Q: The target is the iron transporter FeoA, or possibly one domain of it: MPNNVCLLSDLTPGDSAIITSISEEAPDAVRRRLNDLGFAPGTPITMTRRAPMGDPSMFRLRDYNICLRKSEAQQLHVTTPTSP

The starting nanobody, numbered sequentially along its chain: QVQLVESGGGLVQAGGSLRLSCTASGYSINIIAYAWYRQAPGKERELVAAIDLGGSTKYADSVKGRFTISRDNTKNTVSLQMDSLKPEDTAVYYCNAIDQDRDGFLMFEFWGQGTQVTVSS

Predicted structure:
């Protein structure tokens, strides 16, 4: 069954996904920082919750809890599993 | 790295007041939002109040009108004034902060260790 391709910013609380790429339009410093923190292709990530004011969104990756604004989360491409 | 230290918890009779305080410290911190959460035994952690950098606030319905959140950006401190306390307010209260990374691209969430608030009948 094919996986859904979407943006990390499209996830809602409780959703899990696998990172596929970082947008080519992301600034080099942002891309480098995200890679250093473990946002690499093949890495599982879970959207855990949204901050009380609506942004940023909070994610669990490896052993990290990290926040990304929607503008940053839009730079990450992910796949989500689909039900058969 | 940000550290959050809560204070002001304790035992109080119903109808009383407490003021919680939380001070953020660390290297080159820029806290864009604070929140207070609480967790009673056997229950899930719940939002109590939040305040952003511009001073906008949000409260849980159960505490609205009784609790007031405020922040002092020069001291990197957030406070929760808790009035008209009820036994159901008994919980461990956690300070929460979102610090903006030095580069301004990413943000990180930090939690305090918690302070016990016990409201007796």
């Amino acid at each position: 069954m094919p996986n859904n391709v979407c943006l990390l910013s499209d996830l809602t609380p409780g959703d899990s996904a696998i990172i596929t790429s970082i947008s080519e339009e992301a600034p080099d410093a942002v891309r480098r920082r995200l890679n250093d923190l473990g946002f690499a292709p093949g890495t599982p990530i879970t959207m855990t919750r949204r901050a009380p004011m609506g942004d940023p969104s909070m994610f669990r990756l490896r052993d990290y809890n990290i926040c990304l604004r929607k503008s940053e989360a839009q730079q990450l491409h992910v796949t989500t599993p689909t039900s058969p | 790295q940000v550290q959050l230290v809560e204070s002001g918890g304790g035992l109080v009779q119903a109808g009383g007041s407490l003021r919680l305080s939380c001070t953020a410290s660390g290297y080159s911190i820029n806290i864009i939002a604070y929140a207070w959460y609480r967790q009673a035994p056997g229950k899930e952690r719940e939002l109590v109040a939040a305040i952003d950098l511009g001073g906008s606030t949000k409260y849980a319905d159960s505490v609205k009108g009784r609790f007031t959140i405020s922040r002092d950006n020069t001291k990197n401190t957030v406070s929760l004034q808790m009035d008209s306390l009820k036994p159901e307010d008994t919980a461990v209260y956690y300070c929460n902060a979102i610090d903006q990374d030095r580069d301004g691209f990413l943000m990180f969430e930090f939690w305090g260790q918690g302070t016990q608030v016990t409201v007796s009948s």

A: All structures and outcomes here are computed, not measured.

Q: What does D103S do to predicted affinity for the target?

A: Leaves it about the same. D103, in the binder's CDR3, only grazes target R33, and serine makes no lasting contact, so little seems to be lost. The starting design remains the template, the best so far, on which each new mutation is made.

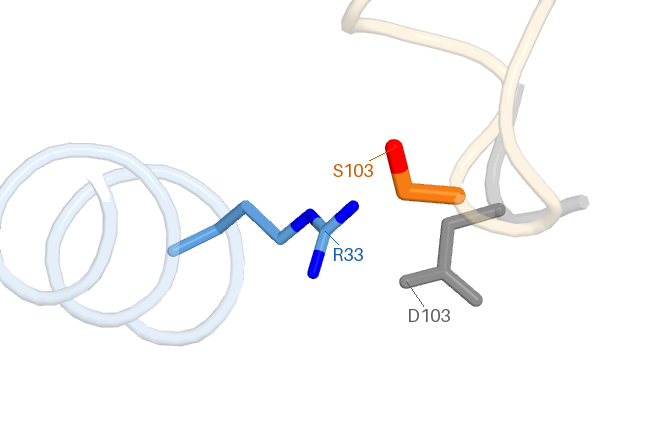
D103S beside target R33, with the old side chain in gray, the new one in orange and target residues in blue. Dashes in these pictures mark polar contacts in a single prediction; only those that persist from model to model count as bonds in the text.

Q: Is the D52Y design expected to bind less well than the template?

A: Yes, weaker binding is predicted. D52, in CDR2, just brushes target M53, and with tyrosine the binder has no reliable placement. The ring may be too bulky, but that is a guess. D52 stays.

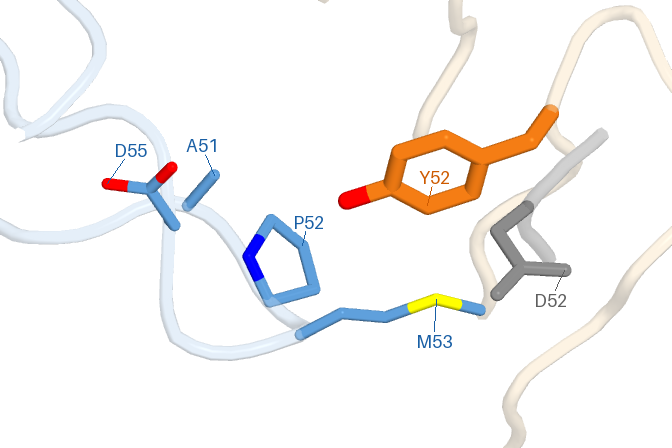
D52Y with target A51, P52, M53 and D55.

Q: Is Q100R predicted to improve on the template?

A: No, it is roughly equal, and is not kept. Q100, in CDR3, hardly reaches target R69. Arginine puts a positive charge near that positive residue, while binder L106 gains contact with target I66. Any repulsion appears mild or offset.

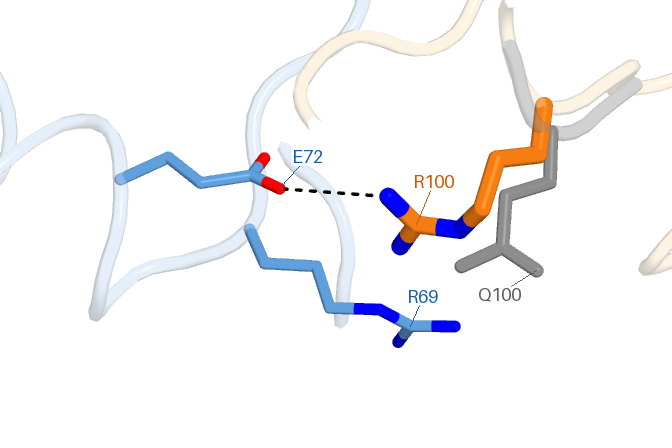
Q100R with target R69 and E72.

Q: Does L106V strengthen or weaken the modelled complex?

A: Strengthens it, and this design becomes the template. Leucine at this CDR3 position lies against target R33 and L37. Valine keeps L37 and trades R33 for I66 and L68. The shorter, branched side chain seems to settle better into this hydrophobic patch.

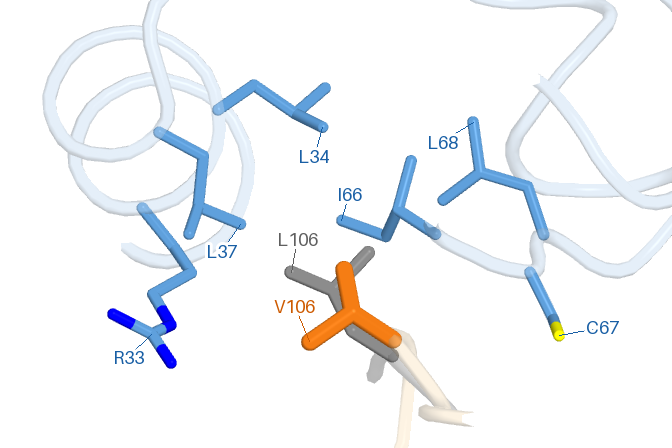
L106V with target R33, L34, L37, I66, C67 and L68.

Q: Do I32L and G104V together help or hurt the prediction?

A: They hurt badly, and both are dropped. In CDR1, residue 32 only skims target R69 either way. In CDR3, residue 104 goes from skimming R69 to a backbone hydrogen bond with it. However, binder F105 loses target A29, and binder V106 loses target L68. Replacing flexible glycine may distort the loop, though neither mutation is tested alone.

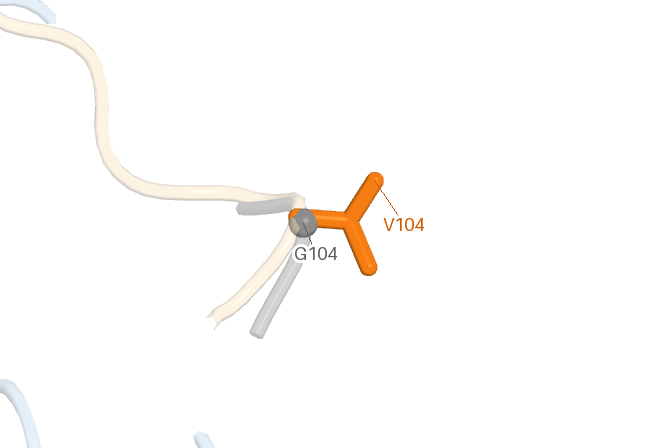
G104V, with no target residue near enough to be drawn.

Q: Are I98E and Q100L expected to favour binding or disfavour it?

A: To disfavour it strongly, so the template stands. Both are in CDR3, where I98 rests on target P56 and M58, and Q100 is at the fringe of target R69. The new design has no dependable binding arrangement. A charge against that nonpolar surface could be costly, but leucine may share the blame.

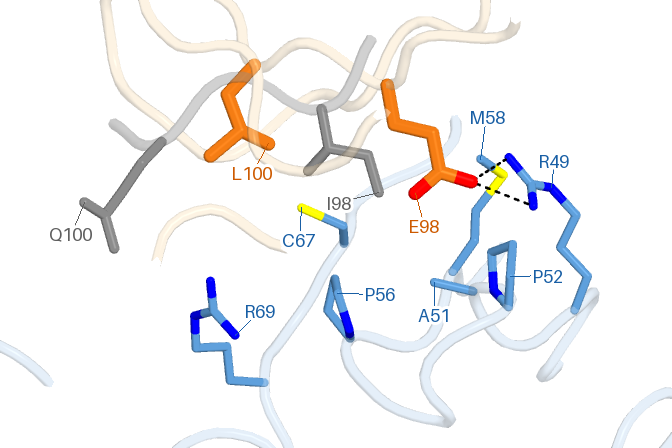
I98E and Q100L with target R49, A51, P52, P56, M58, C67 and R69.

Q: What does F105Y do to predicted affinity?

A: Reduces it, so it is set aside. F105, in CDR3, lies against target A29, V30, R33 and E72, whereas tyrosine keeps only A29 and V30. Binder I98 shifts from target P56 to C67, and binder F108 gains target L37 and Y64. Binder M107 loses target R69, and the salt bridge that binder D103 makes with R33 in this template breaks. The added hydroxyl seems to shift the whole loop.

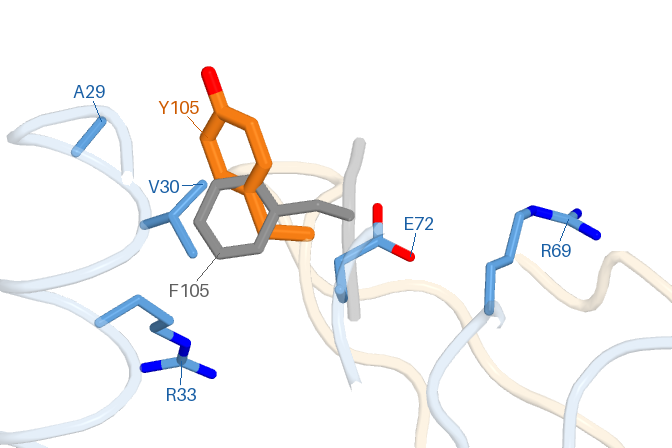
F105Y with target A29, V30, R33, R69 and E72.

Q: Is weaker binding predicted for F108I?

A: Yes, it is expected to be much weaker, and F108 stays. Its ring, in CDR3, sits on target I66, while isoleucine only brushes target N65 and C67. Binder D103 again loses its salt bridge to target R33. Being hydrophobic is apparently not enough here; the ring's reach or shape probably matters.

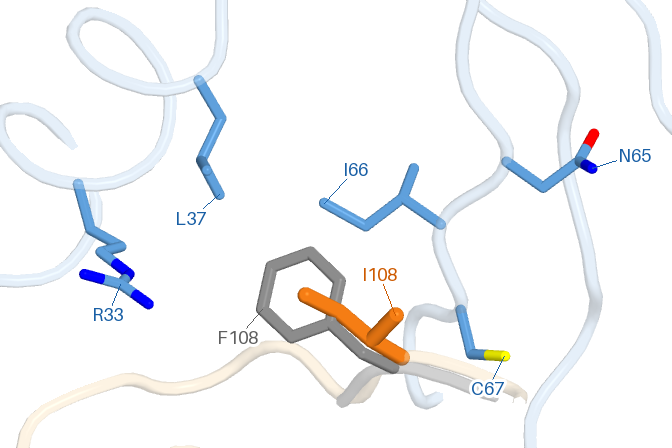
F108I with target R33, L37, N65, I66 and C67.

Q: Is the design with Q100E and D103Y predicted to be an improvement?

A: Yes, and it becomes the template. In CDR3, glutamate turns a glancing contact with target R69 into a salt bridge. Tyrosine gives up the D103 salt bridge to target R33 and lies against that arginine instead. Arginine can pair with either an acid or an aromatic ring, so both changes are plausible, but the credit cannot be divided.

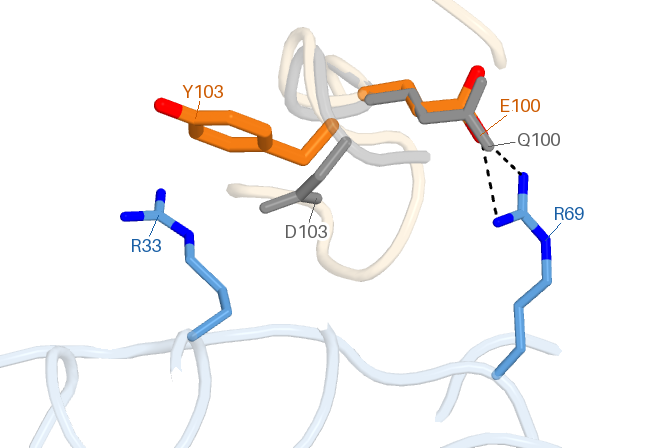
Q100E and D103Y with target R33 and R69.

Q: Do E100K and V106I strengthen or weaken the modelled complex?

A: They weaken it greatly, and neither is kept. Lysine loses the salt bridge to target R69 and finds no stable partner. Isoleucine retains target L37 and I66 but not L68. Either CDR3 change could be responsible. Since Q100R was tolerated earlier, losing the bridge may matter more than adding a positive charge.

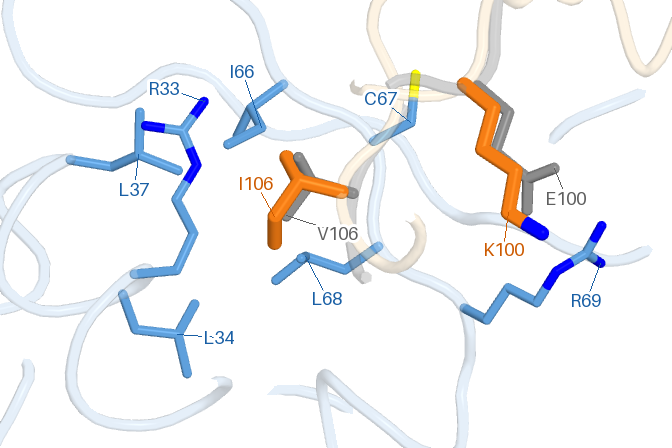
E100K and V106I with target R33, L34, L37, I66, C67, L68 and R69.

Q: Do V106M and M107L help or hurt the prediction?

A: They hurt, so the template is unchanged. Methionine at 106 keeps target L37 and I66 but misses L68. Its CDR3 neighbour M107 normally contacts target P56, C67, L68 and R69, with a backbone-to-backbone hydrogen bond to C67. Leucine loses L68 and that bond, and binder K58 loses target M53. The pair seems to loosen the centre of the interface.

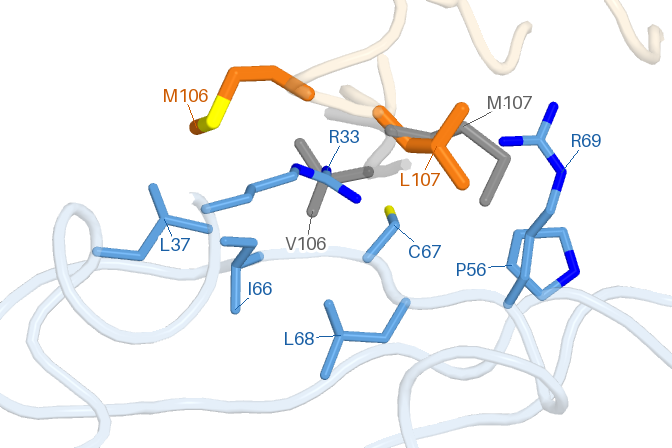
V106M and M107L with target R33, L37, P56, I66, C67, L68 and R69.

Q: Is M107W expected to favour binding or disfavour it?

A: To disfavour it sharply, and M107 stays. Tryptophan preserves the backbone bond and contact with target P56, C67 and R69, but loses L68. Binder W111 gains target R49, while binder E100 loses its salt bridge to R69. A rigid, bulky ring probably cannot fit where flexible methionine does.

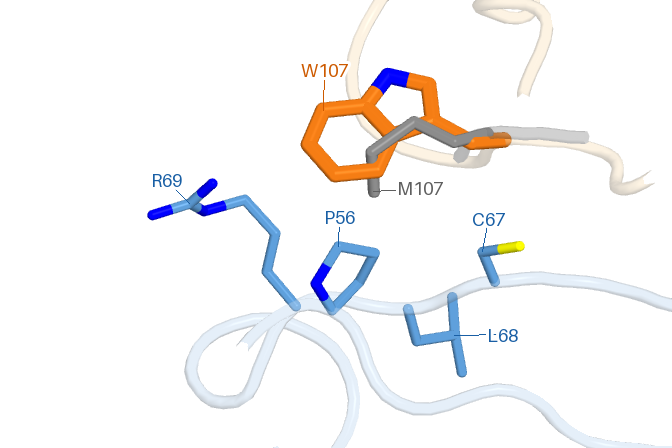
M107W with target P56, C67, L68 and R69.

Q: What does K58L do to predicted affinity?

A: Leaves it about where it is, and the template keeps lysine. K58, in CDR2, hydrogen-bonds to the backbone of target P52 and rests against P52 and M53. Leucine retains only the packing on P52, which suggests that the other contacts are dispensable.

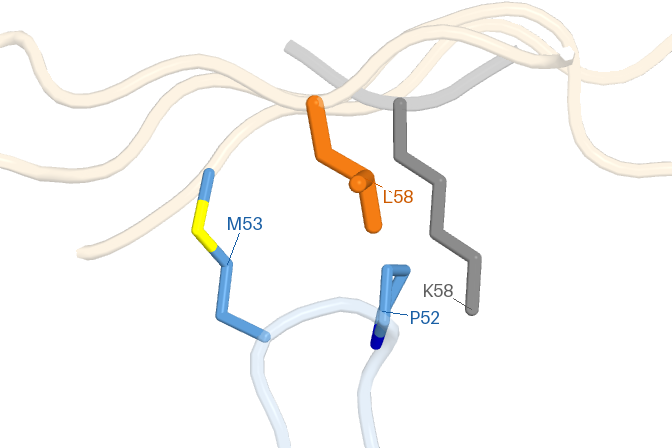
K58L with target P52 and M53.

Q: Is the design with I98N and F108M expected to bind less well?

A: Yes, it is predicted to bind far less well, and it is discarded. These CDR3 mutations replace the isoleucine on target P56 and M58 with a polar side chain, and remove the ring from target I66. No convincing pose emerges. That fits the earlier losses involving these positions, without showing which matters more.

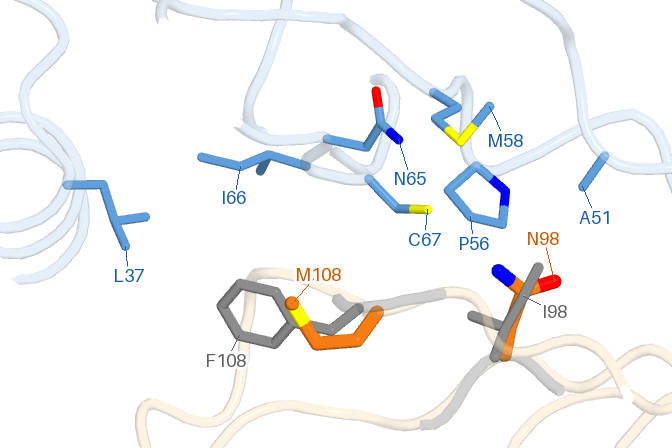
I98N and F108M with target L37, A51, P56, M58, N65, I66 and C67.

Q: Is D101Y predicted to improve on the template?

A: No, it is a step backward, so D101 stays. In this template, that CDR3 aspartate forms a salt bridge with target R33. Tyrosine makes no lasting contact, and binder K58 slips off target M53. With binder Y103 already against R33, an acid seems more useful here than another ring.

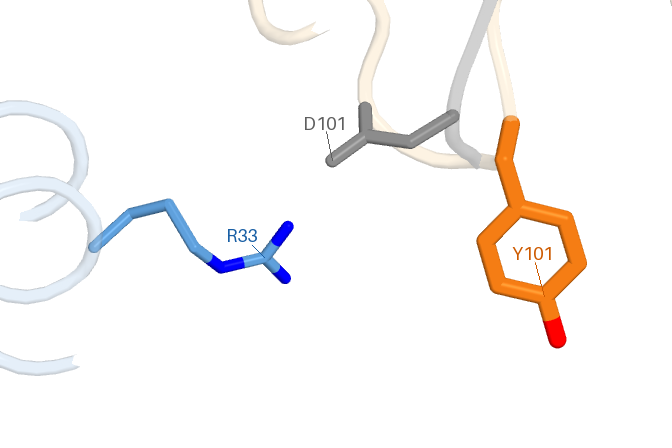
D101Y with target R33.

Q: Do E100I and E109Q strengthen or weaken the modelled complex?

A: They weaken it severely, and both are dropped. In CDR3, E100 pairs with target R69, while E109 pairs with target R49 and rests on M58. Neither replacement can form a salt bridge, and the binder's position becomes uncertain. The charges probably help anchor the loop, though their separate shares are unknown.

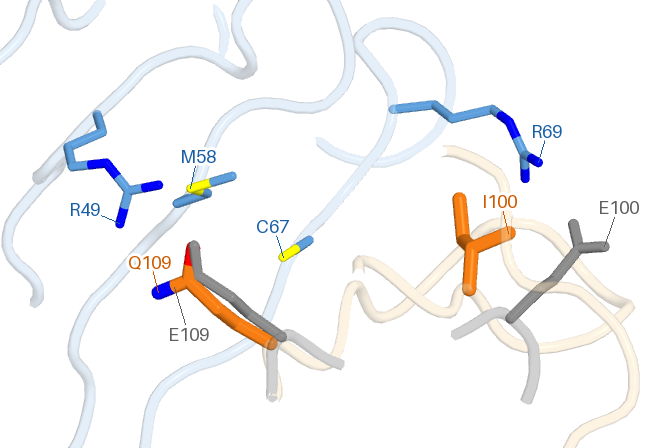
E100I and E109Q, laid onto the earlier design's pose, with target R49, M58, C67 and R69.

Q: Does F105I help or hurt the prediction?

A: It helps, and this design becomes the template. Isoleucine touches the same target residues as phenylalanine does here, A29, V30 and R33, while binder K58 loses target M53. The contacts do not explain the gain. A compact aliphatic side chain may simply suit this helical surface better than either ring.

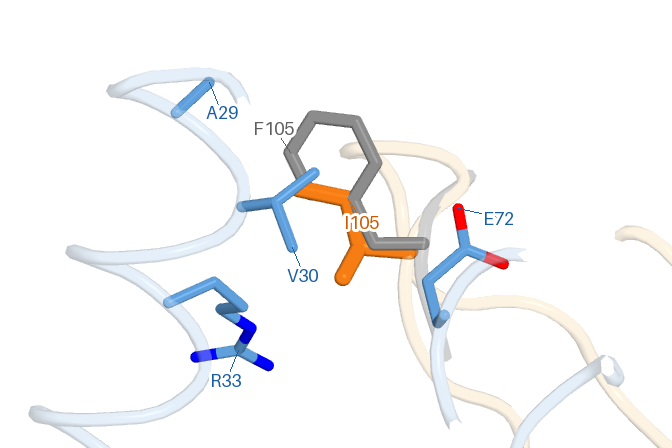
F105I with target A29, V30, R33 and E72.

Q: Are D101E and E109Y expected to favour binding or disfavour it?

A: To disfavour it, so neither is kept. In CDR3, E101 preserves the salt bridge to target R33. Y109 gives up the one to target R49, but lies against target M58, F59, N65, I66 and C67, with hydrogen bonds to T48 and the backbones of F59 and N65. Binder K58 regains target M53, and binder I98 gains C67. Meanwhile, framework Y37 goes from hydrogen-bonding R49 to merely packing against it, and binder M107 loses target L68. The wider contact seems not to repay these losses, though D101E may also contribute.

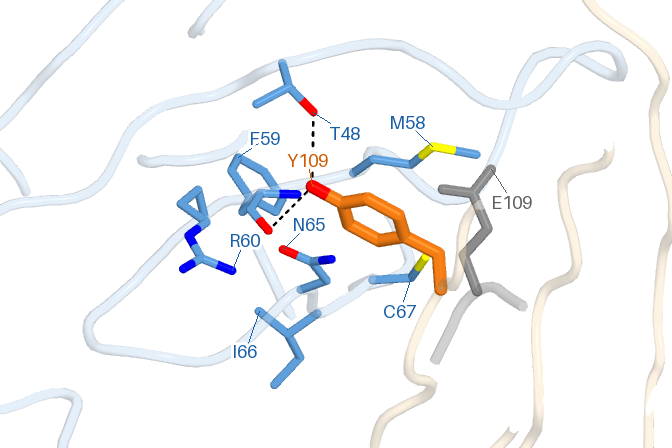
E109Y with target T48, M58, F59, R60, N65, I66 and C67.

Q: Which design is best overall?

A: The one carrying Q100E, D103Y, F105I and L106V. It is predicted to bind far better than the start, with a confidently modelled interface.

Its sequence: QVQLVESGGGLVQAGGSLRLSCTASGYSINIIAYAWYRQAPGKERELVAAIDLGGSTKYADSVKGRFTISRDNTKNTVSLQMDSLKPEDTAVYYCNAIDEDRYGIVMFEFWGQGTQVTVSS

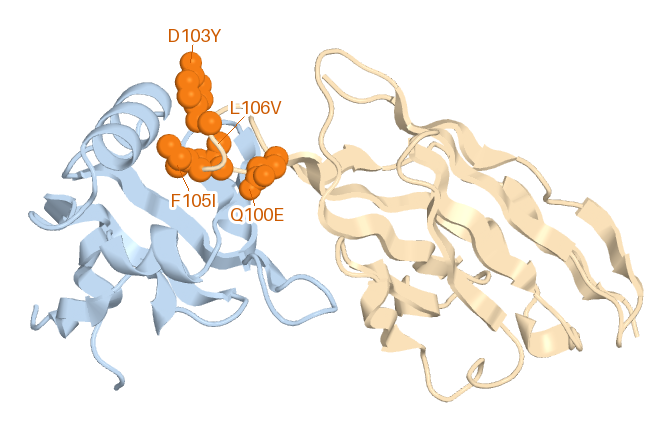
The whole final complex, with the target in pale blue, the binder in pale orange and side chains that differ from the start as orange spheres.

Q: What does this target want from a binder?

A: The predictions favour a CDR3 with a closely fitted hydrophobic centre. Binder I98 covers target P56 and M58, I105 meets the helix at A29, V30 and R33, and small V106 reaches L37, I66 and L68. Flexible M107 lies along target C67, bonded to its backbone, and aromatic F108 covers I66.

Around that centre, they favour acids facing the target's arginines: binder E100 to R69, D101 to R33 and E109 to R49, with Y103 also against R33. Outside CDR3, binder Y37 hydrogen-bonds to target R49, and binder L47, A50 and K58 meet target P52, though position 58 tolerates leucine.

They argue against tyrosine at binder positions 52, 101 and 105, tryptophan at 107 and isoleucine at 108. Less certainly, since these mutations come in pairs, they discourage polar residues at 98, valine at 104, and losing the acids at 100 and 109. Extra contacts alone do not bring better predicted binding, and designs that loosen the hold on target L68 repeatedly fare worse.